Side-chain swaps in a minibinder against a Triparma DM2 domain-containing protein

The starting design is a 74-residue helical minibinder that lies against its target, a DM2 domain-containing protein from Triparma, mainly through its second helix. All structures and binding effects described here are inferred by computation, not observed experimentally.

Target sequence: MLLKSLQVLRLSPQLSNLIGTQTSSRPQAVKKVWEYIKSHNLQSCPTGDKRYIISDPKMLSTFGESRIHMLQLGRLMKPHFKEPVE

Starting design: SDKERLELIKRIIKELKRIKKFVENAKVPQSKINDALLLLDSGIKGYESLNSKNPVLLKTANALVAEIRKILGI

Co-folded model of the target and the binder:
């Protein structure tokens, strides 16, 4: 069902701390992570390559990588989605 | 040129959104659909973040598509 892709899930403590909510659907969490990246200017690779995200402490704590290629972000987010919320 | 680069970015986003619609209707387990959609949604946001003022390399989009095919088993 299309509604299952919009299911609200509990978030890991780390992702919760990063984006400021205890629960989210996957698309909404992606949106909020990108808002965080842009608002903190994390597309800041010294080479000028905006495809790379340079982790600040919260991003590093959440995703475990100091440098994240933008297309790998979804894979890194996957384990942070936990059980559905009723 | 900048205009050609922006048009390429727009084309990549359009194709990724088309692939997203295909994934939403794929005849595979929902967990695989969710995994693929997570990659697509984050990738589309990534390309959208470049669309305003930044260059884009087509090579990275091909890698995303290959990963999606692997997740779906196609």
């Amino acid at each position: 069902m299309l509604l299952k892709s919009l299911q609200v899930l509990r978030l890991s403590p780390q992702l919760s701390n990063l984006i400021g909510t205890q629960t989210s659907s996957r698309p909404q969490a992606v949106k909020k992570v990108w808002e965080y990246i842009k608002s903190h200017n994390l597309q800041s690779c010294p080479t000028g390559d905006k495809r790379y995200i340079i982790s600040d402490p919260k991003m590093l704590s959440t995703f475990g990588e100091s440098r994240i290629h933008m297309l790998q972000l979804g894979r890194l987010m996957k384990p942070h989605f936990k059980e559905p919320v009723e | 040129s900048d205009k050609e680069r922006l048009e390429l970015i727009k084309r990549i986003i359009k194709e990724l959104k088309r692939i997203k619609k295909f994934v939403e209707n794929a005849k595979v387990p929902q967990s695989k659909i969710n995994d693929a959609l997570l990659l697509l949604d984050s990738g589309i946001k990534g390309y959208e973040s470049l669309n305003s003022k930044n260059p884009v390399l087509l090579k990275t989009a091909n890698a995303l598509v290959a990963e999606i095919r692997k997740i779906l088993g196609i």

On binder helix 2, Leu38 rests against target Gly74, Met77, Lys78 and Phe81, Asp35 pairs with target Lys78, and Ser42 hydrogen-bonds to target Trp34 and Gly74. The following loop meets target Lys50 and Arg51, while helix 3 reaches target Leu71 and Arg75. Each candidate is made from, and compared with, the best binder so far, called the incumbent.

Candidate 1 combines L38Q, at the leucine beside target Met77 and Phe81, with S49G, at a serine touching target Trp34 and Gln43. For this binder, the pair is predicted to hinder binding greatly. No reliable pose emerges. A polar amide may suit the nonpolar patch poorly, and glycine may loosen the helix.

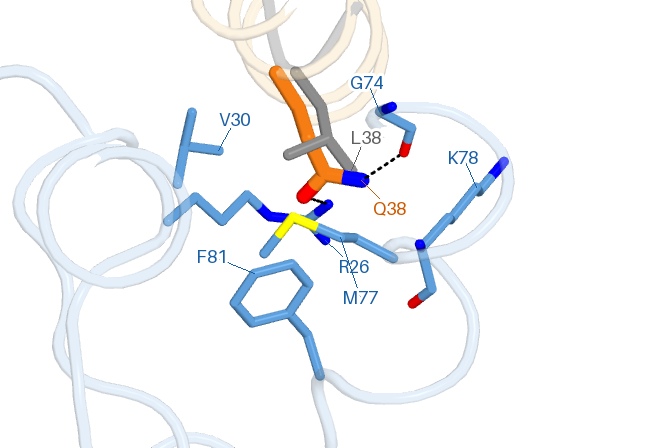
L38Q near target Gly74, Met77, Lys78 and Phe81, with the old side chain gray, the new one orange and target residues blue. Only one of the repeated predictions is pictured each time, with dashes for its possible hydrogen bonds; the discussion ignores those that don't recur across predictions.

Candidate 2 changes the same leucine by L38F and adds G46S, at a glycine grazing target Trp34 and Met70. Introducing both sharply decreases predicted affinity. The binder cannot be placed with confidence; either enlarged residue might crowd the interface.

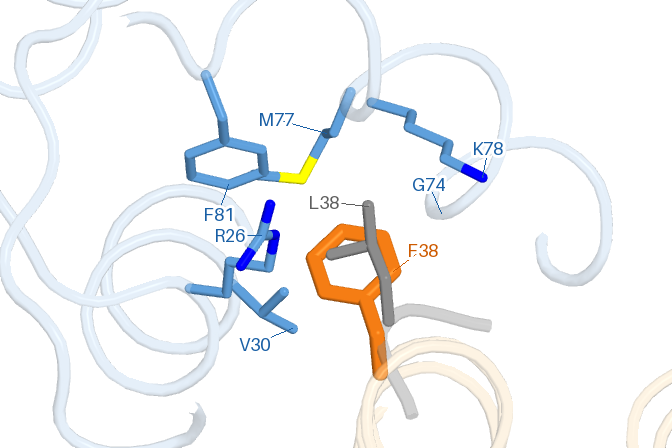
L38F with target Gly74, Met77, Lys78 and Phe81.

Candidate 3 carries D35E, lengthening the partner of target Lys78, and S42Y, replacing the serine bonded to target Trp34 and Gly74. The variant is computed to be strongly affinity-lowering. Its pose is uncertain, so poor accommodation of the tyrosine is only one possible cause.

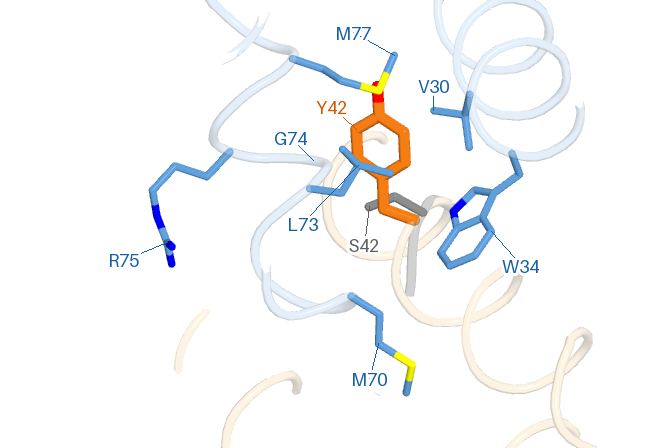
S42Y laid onto the earlier design's pose, among target Val30, Trp34, Leu73, Gly74 and Met77.

Candidate 4 makes the single swap N34D, where a helix 2 asparagine lies against target Arg26. All told, it is predicted to bind far more strongly, and it becomes the incumbent. Asp34 keeps the contact and adds a salt bridge, plausibly helping by supplying complementary charge without extra bulk. Elsewhere, binder Pro55 gains packing and a backbone hydrogen bond with target Arg51, while binder Leu64 eases off target Leu71.

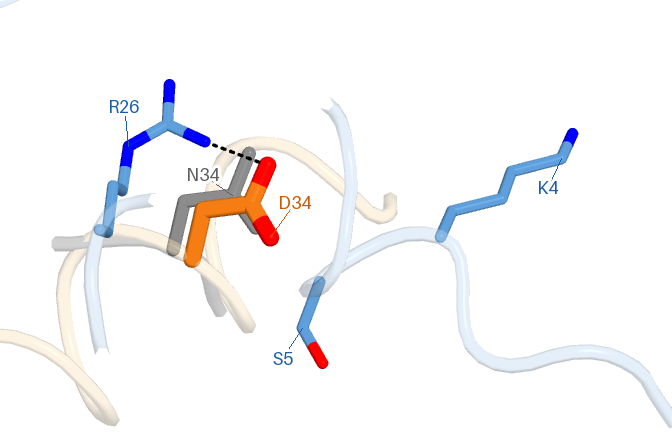
N34D with target Lys4, Ser5 and Arg26.

Candidate 5 applies P55E to that loop proline beside target Arg51. Modelled binding is essentially preserved, and the swap is not retained. Glu55 finds no lasting partner. Binder Glu48 gains a salt bridge to target Lys38 as some helix 2 packing lapses, so gains and losses may cancel.

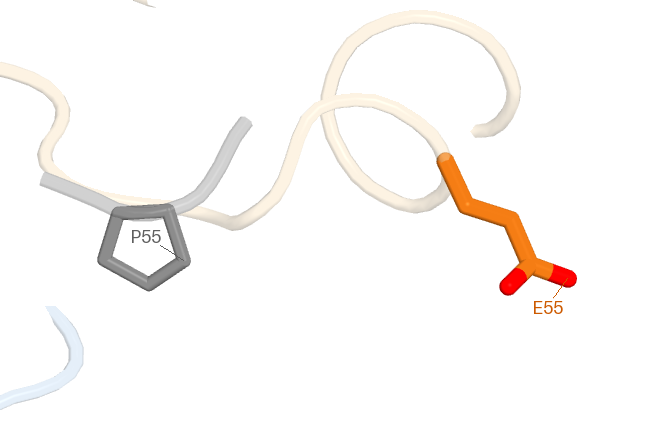
P55E with the old binder laid onto the new pose and no target residue close enough to draw.

Candidate 6 joins D34Y, at the partner of target Arg26, to T60F, at a helix 3 threonine skimming target Leu71. Together they are expected to hinder binding severely. Tyr34 loses the salt bridge but touches target Arg26 and bonds to the backbone of target Lys4. Phe60 makes only glancing contact, and binder Pro55 loses its hydrogen bond. This candidate alone cannot show which swap is responsible.

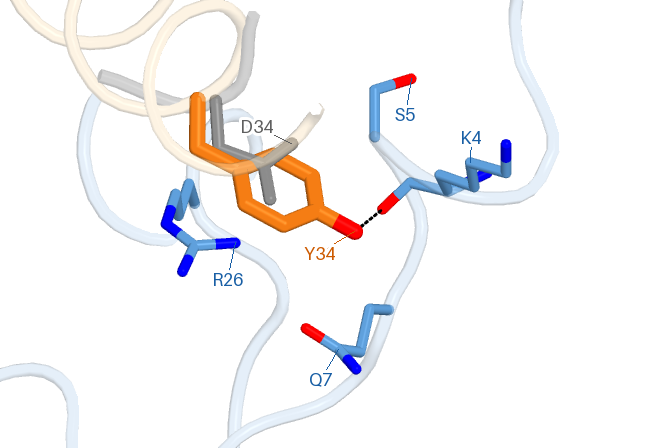
D34Y with target Lys4, Ser5, Gln7 and Arg26.

Candidate 7 pairs Q30N, shortening a glutamine that meets target Lys4, with P55E beside target Arg51. Predicted affinity falls steeply. Asn30 only brushes target Met1, Glu55 stays unengaged, and the binder shifts, bringing its first helix into contact while helix 2 loses packing against target Met70 and Met77. Since P55E alone is neutral, Q30N or the combination is the likely cause.

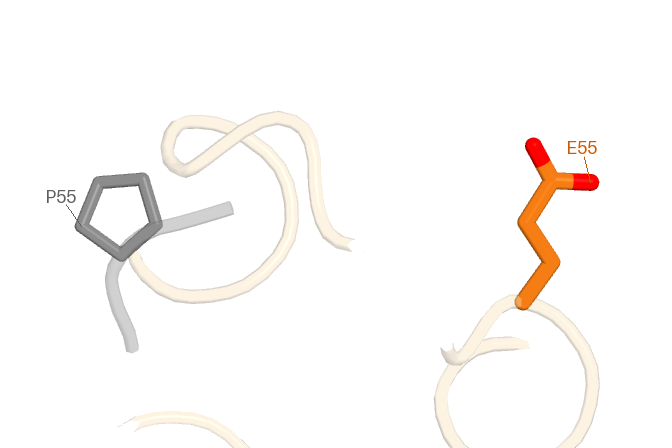
P55E after overlaying the old binder on the new pose, with no target residue near enough to appear.

Candidate 8 contains D35K, reversing the charge facing target Lys78, and T60N, near target Leu71. The variant is modelled as markedly affinity-lowering. No dependable pose results, although repulsion between the two lysines is a reasonable guess.

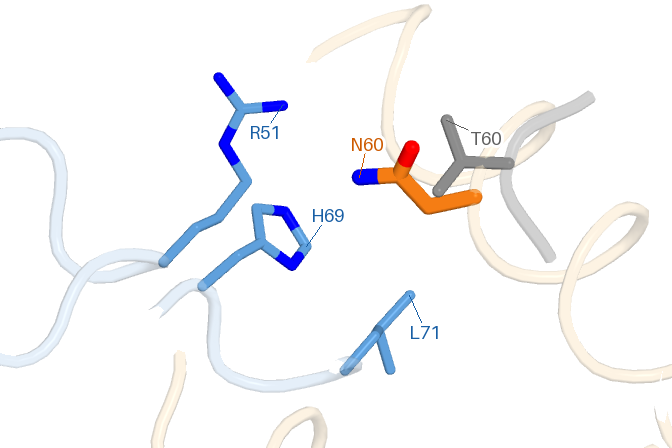
T60N with target Arg51, His69 and Leu71.

Candidate 9 revisits L38Q at the target's Met77 and Phe81 patch, alongside D41N, whose aspartate touches target Val30. Overall, it is predicted to bind far more weakly. Gln38 keeps target Gly74 and Phe81 but loses Met77 and Lys78, Asn41 hardly reaches the target, and binder Asp34 loses its salt bridge. Poorer nonpolar packing probably contributes.

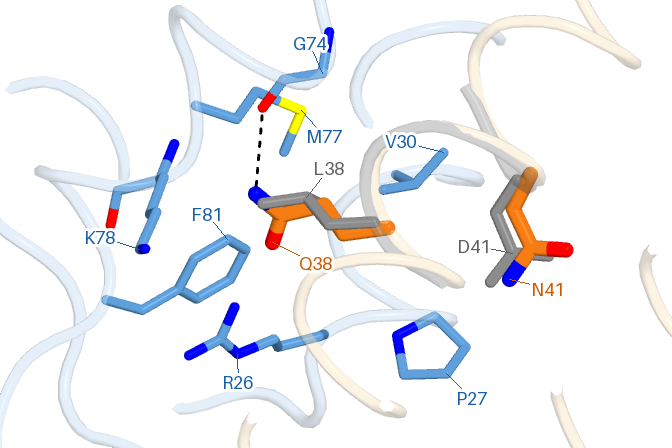
L38Q and D41N with target Arg26, Val30, Gly74, Met77 and Phe81.

Candidate 10 makes S49W, at the serine bonded to target Gln43, and N54D, at a loop asparagine just reaching target Gly48, Asp49 and Lys50. The mutant's computed binding is greatly diminished. Trp49 trades the hydrogen bond for packing against target Trp34, Lys38 and Gln43. Asp54 pairs with target Arg51 but approaches the like charge of target Asp49, and binder Pro55 disengages from that arginine. Either the bulk or the rearranged loop contacts could be costly.

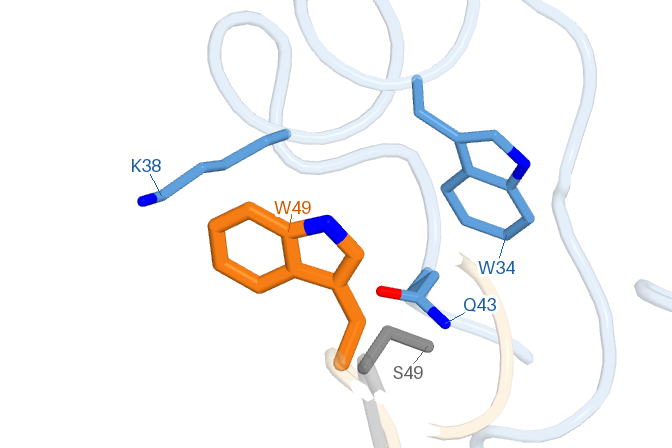
S49W with target Trp34, Lys38 and Gln43.

Candidate 11 combines Q30D, next to target Lys4, with L38N, at the leucine against target Met77 and Phe81. These swaps are predicted to hinder binding badly. No trustworthy pose is found. Every replacement of binder Leu38 accompanies a large loss, suggesting that its shape and nonpolar character matter, though none is tested alone.

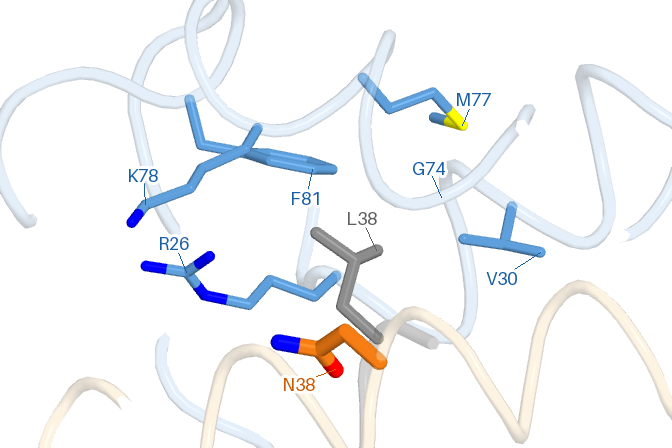
L38N with target Gly74, Met77, Lys78 and Phe81.

Candidate 12 carries D41Y, over target Val30, and S42H, at the serine contacting target Val30, Trp34 and Gly74. Introducing these rings greatly decreases expected affinity. Tyr41 spreads over target Arg26, Pro27 and Val30, while His42 reaches target Leu73 and Met77. However, binder Leu39 loses target Gly74 and Arg75, and binder Tyr47 loses target Met70. The added bulk may prop neighbouring residues away from the surface.

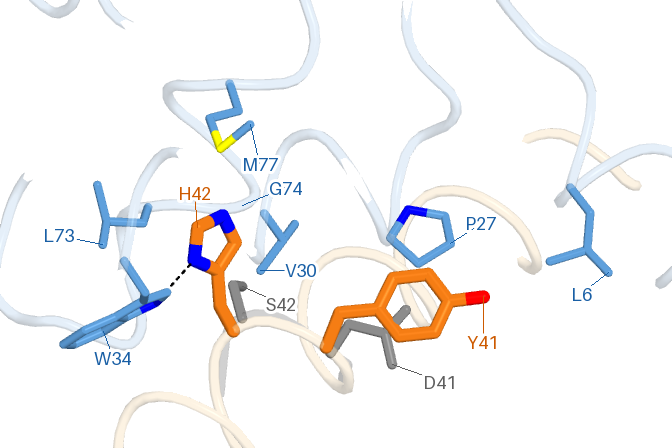
S42H and D41Y with target Pro27, Val30, Trp34, Leu73 and Met77.

Candidate 13 couples L57S, at a loop leucine now without a stable partner, with T60E, at the threonine grazing target Leu71. The variant is computed to be affinity-enhancing, and both swaps join N34D in the incumbent. Glu60 forms a salt bridge with target Arg51 and a hydrogen bond with target His69. Ser57 only skims that arginine, and binder Pro55 loses its backbone bond to it. The glutamate's reach and charge offer the likelier explanation, but its effect is not isolated.

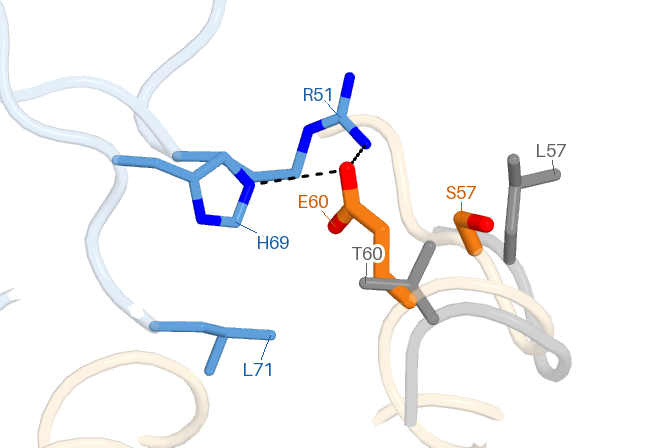
T60E and L57S with target Arg51, His69 and Leu71.

Candidate 14 tests D34Y alone, replacing the aspartate paired with target Arg26. All told, it is predicted to bind about as well, and Asp34 stays. Tyr34 lies against the arginine and bonds to the backbone of target Lys4, perhaps compensating for the lost salt bridge. This casts suspicion on T60F in candidate 6, although the backgrounds differ.

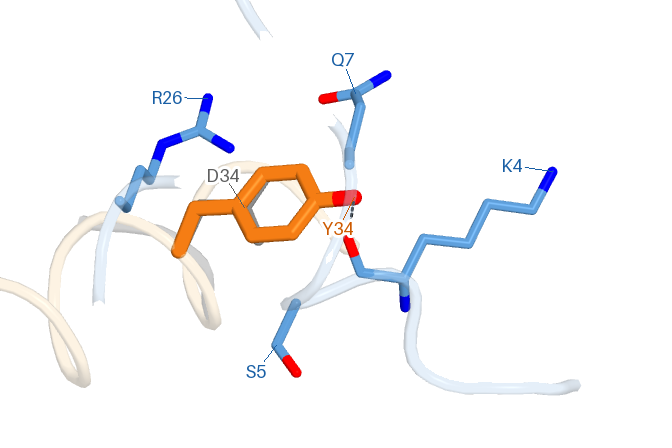
D34Y beside target Lys4, Ser5, Gln7 and Arg26.

Candidate 15 makes E24K, at a helix 1 site with no persistent target contact, and K45Y, at a lysine resting on target Trp34. Modelled binding is roughly preserved, and neither swap is kept. Lys24 remains unengaged, while Tyr45 covers target Val30, Lys31 and Trp34. The contacts do not explain why this broader packing brings no gain.

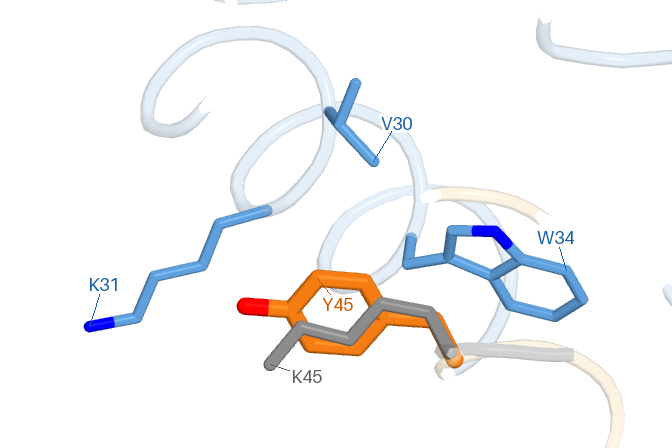
K45Y with target Val30, Lys31 and Trp34.

Candidate 16 combines N54D, where the asparagine now rests on target Lys50, with L64F, at a helix 3 leucine scarcely reaching target Leu71. For this binder, the pair is predicted to help binding, and both are kept. Asp54 stays against target Lys50, Phe64 settles onto target Leu71, and binder Glu67 gains a hydrogen bond to target Gln72. The ring may close a nonpolar gap and the acid may suit the nearby basic residues, but their contributions cannot be separated. Evidently N54D is not always harmful, which points to S49W or the earlier background in candidate 10.

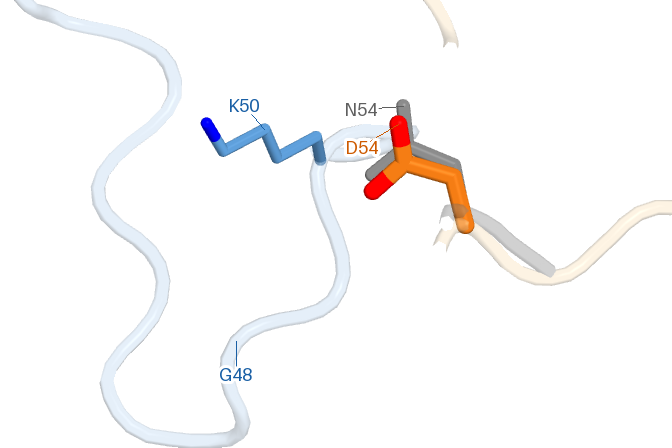
N54D with target Gly48 and Lys50.

Candidate 16 is the best design overall, carrying N34D, N54D, L57S, T60E and L64F. Its interface is modelled with confidence, and its predicted binding is far stronger than that of the starting design.

Final design: SDKERLELIKRIIKELKRIKKFVENAKVPQSKIDDALLLLDSGIKGYESLNSKDPVSLKEANAFVAEIRKILGI

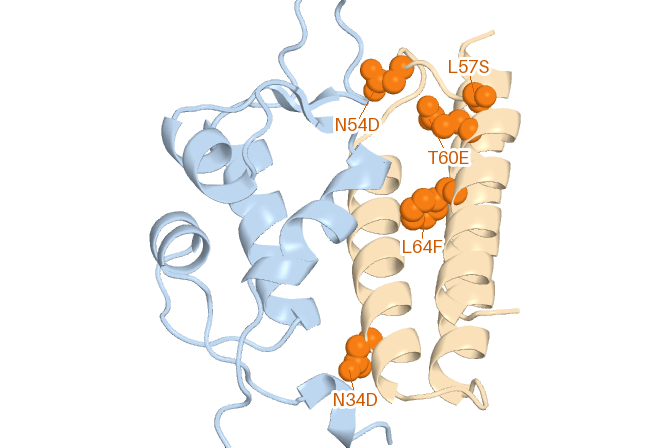
The final complex, with the target pale blue, the binder pale orange and side chains that differ from the start as orange spheres.

The predictions favor a binder whose second helix keeps leucine at 38 against target Met77 and Phe81, and small residues at 42, 46 and 49. Around this core they favor acids facing the target's basic side chains: binder Asp34, Asp35, Glu60 and Glu67 meet target Arg26, Lys78, Arg51 and Arg75, respectively, although tyrosine also serves at 34. Glutamine at 30 reaches target Lys4, and phenylalanine at 64 covers target Leu71. Binder positions 24, 45 and 55 can tolerate change. The predictions argue against polar or aromatic replacements at 38, rings at 42, 49 or 60, a positive charge at 35 and shorter side chains at 30, with the caution that these preferences are inferred from paired swaps.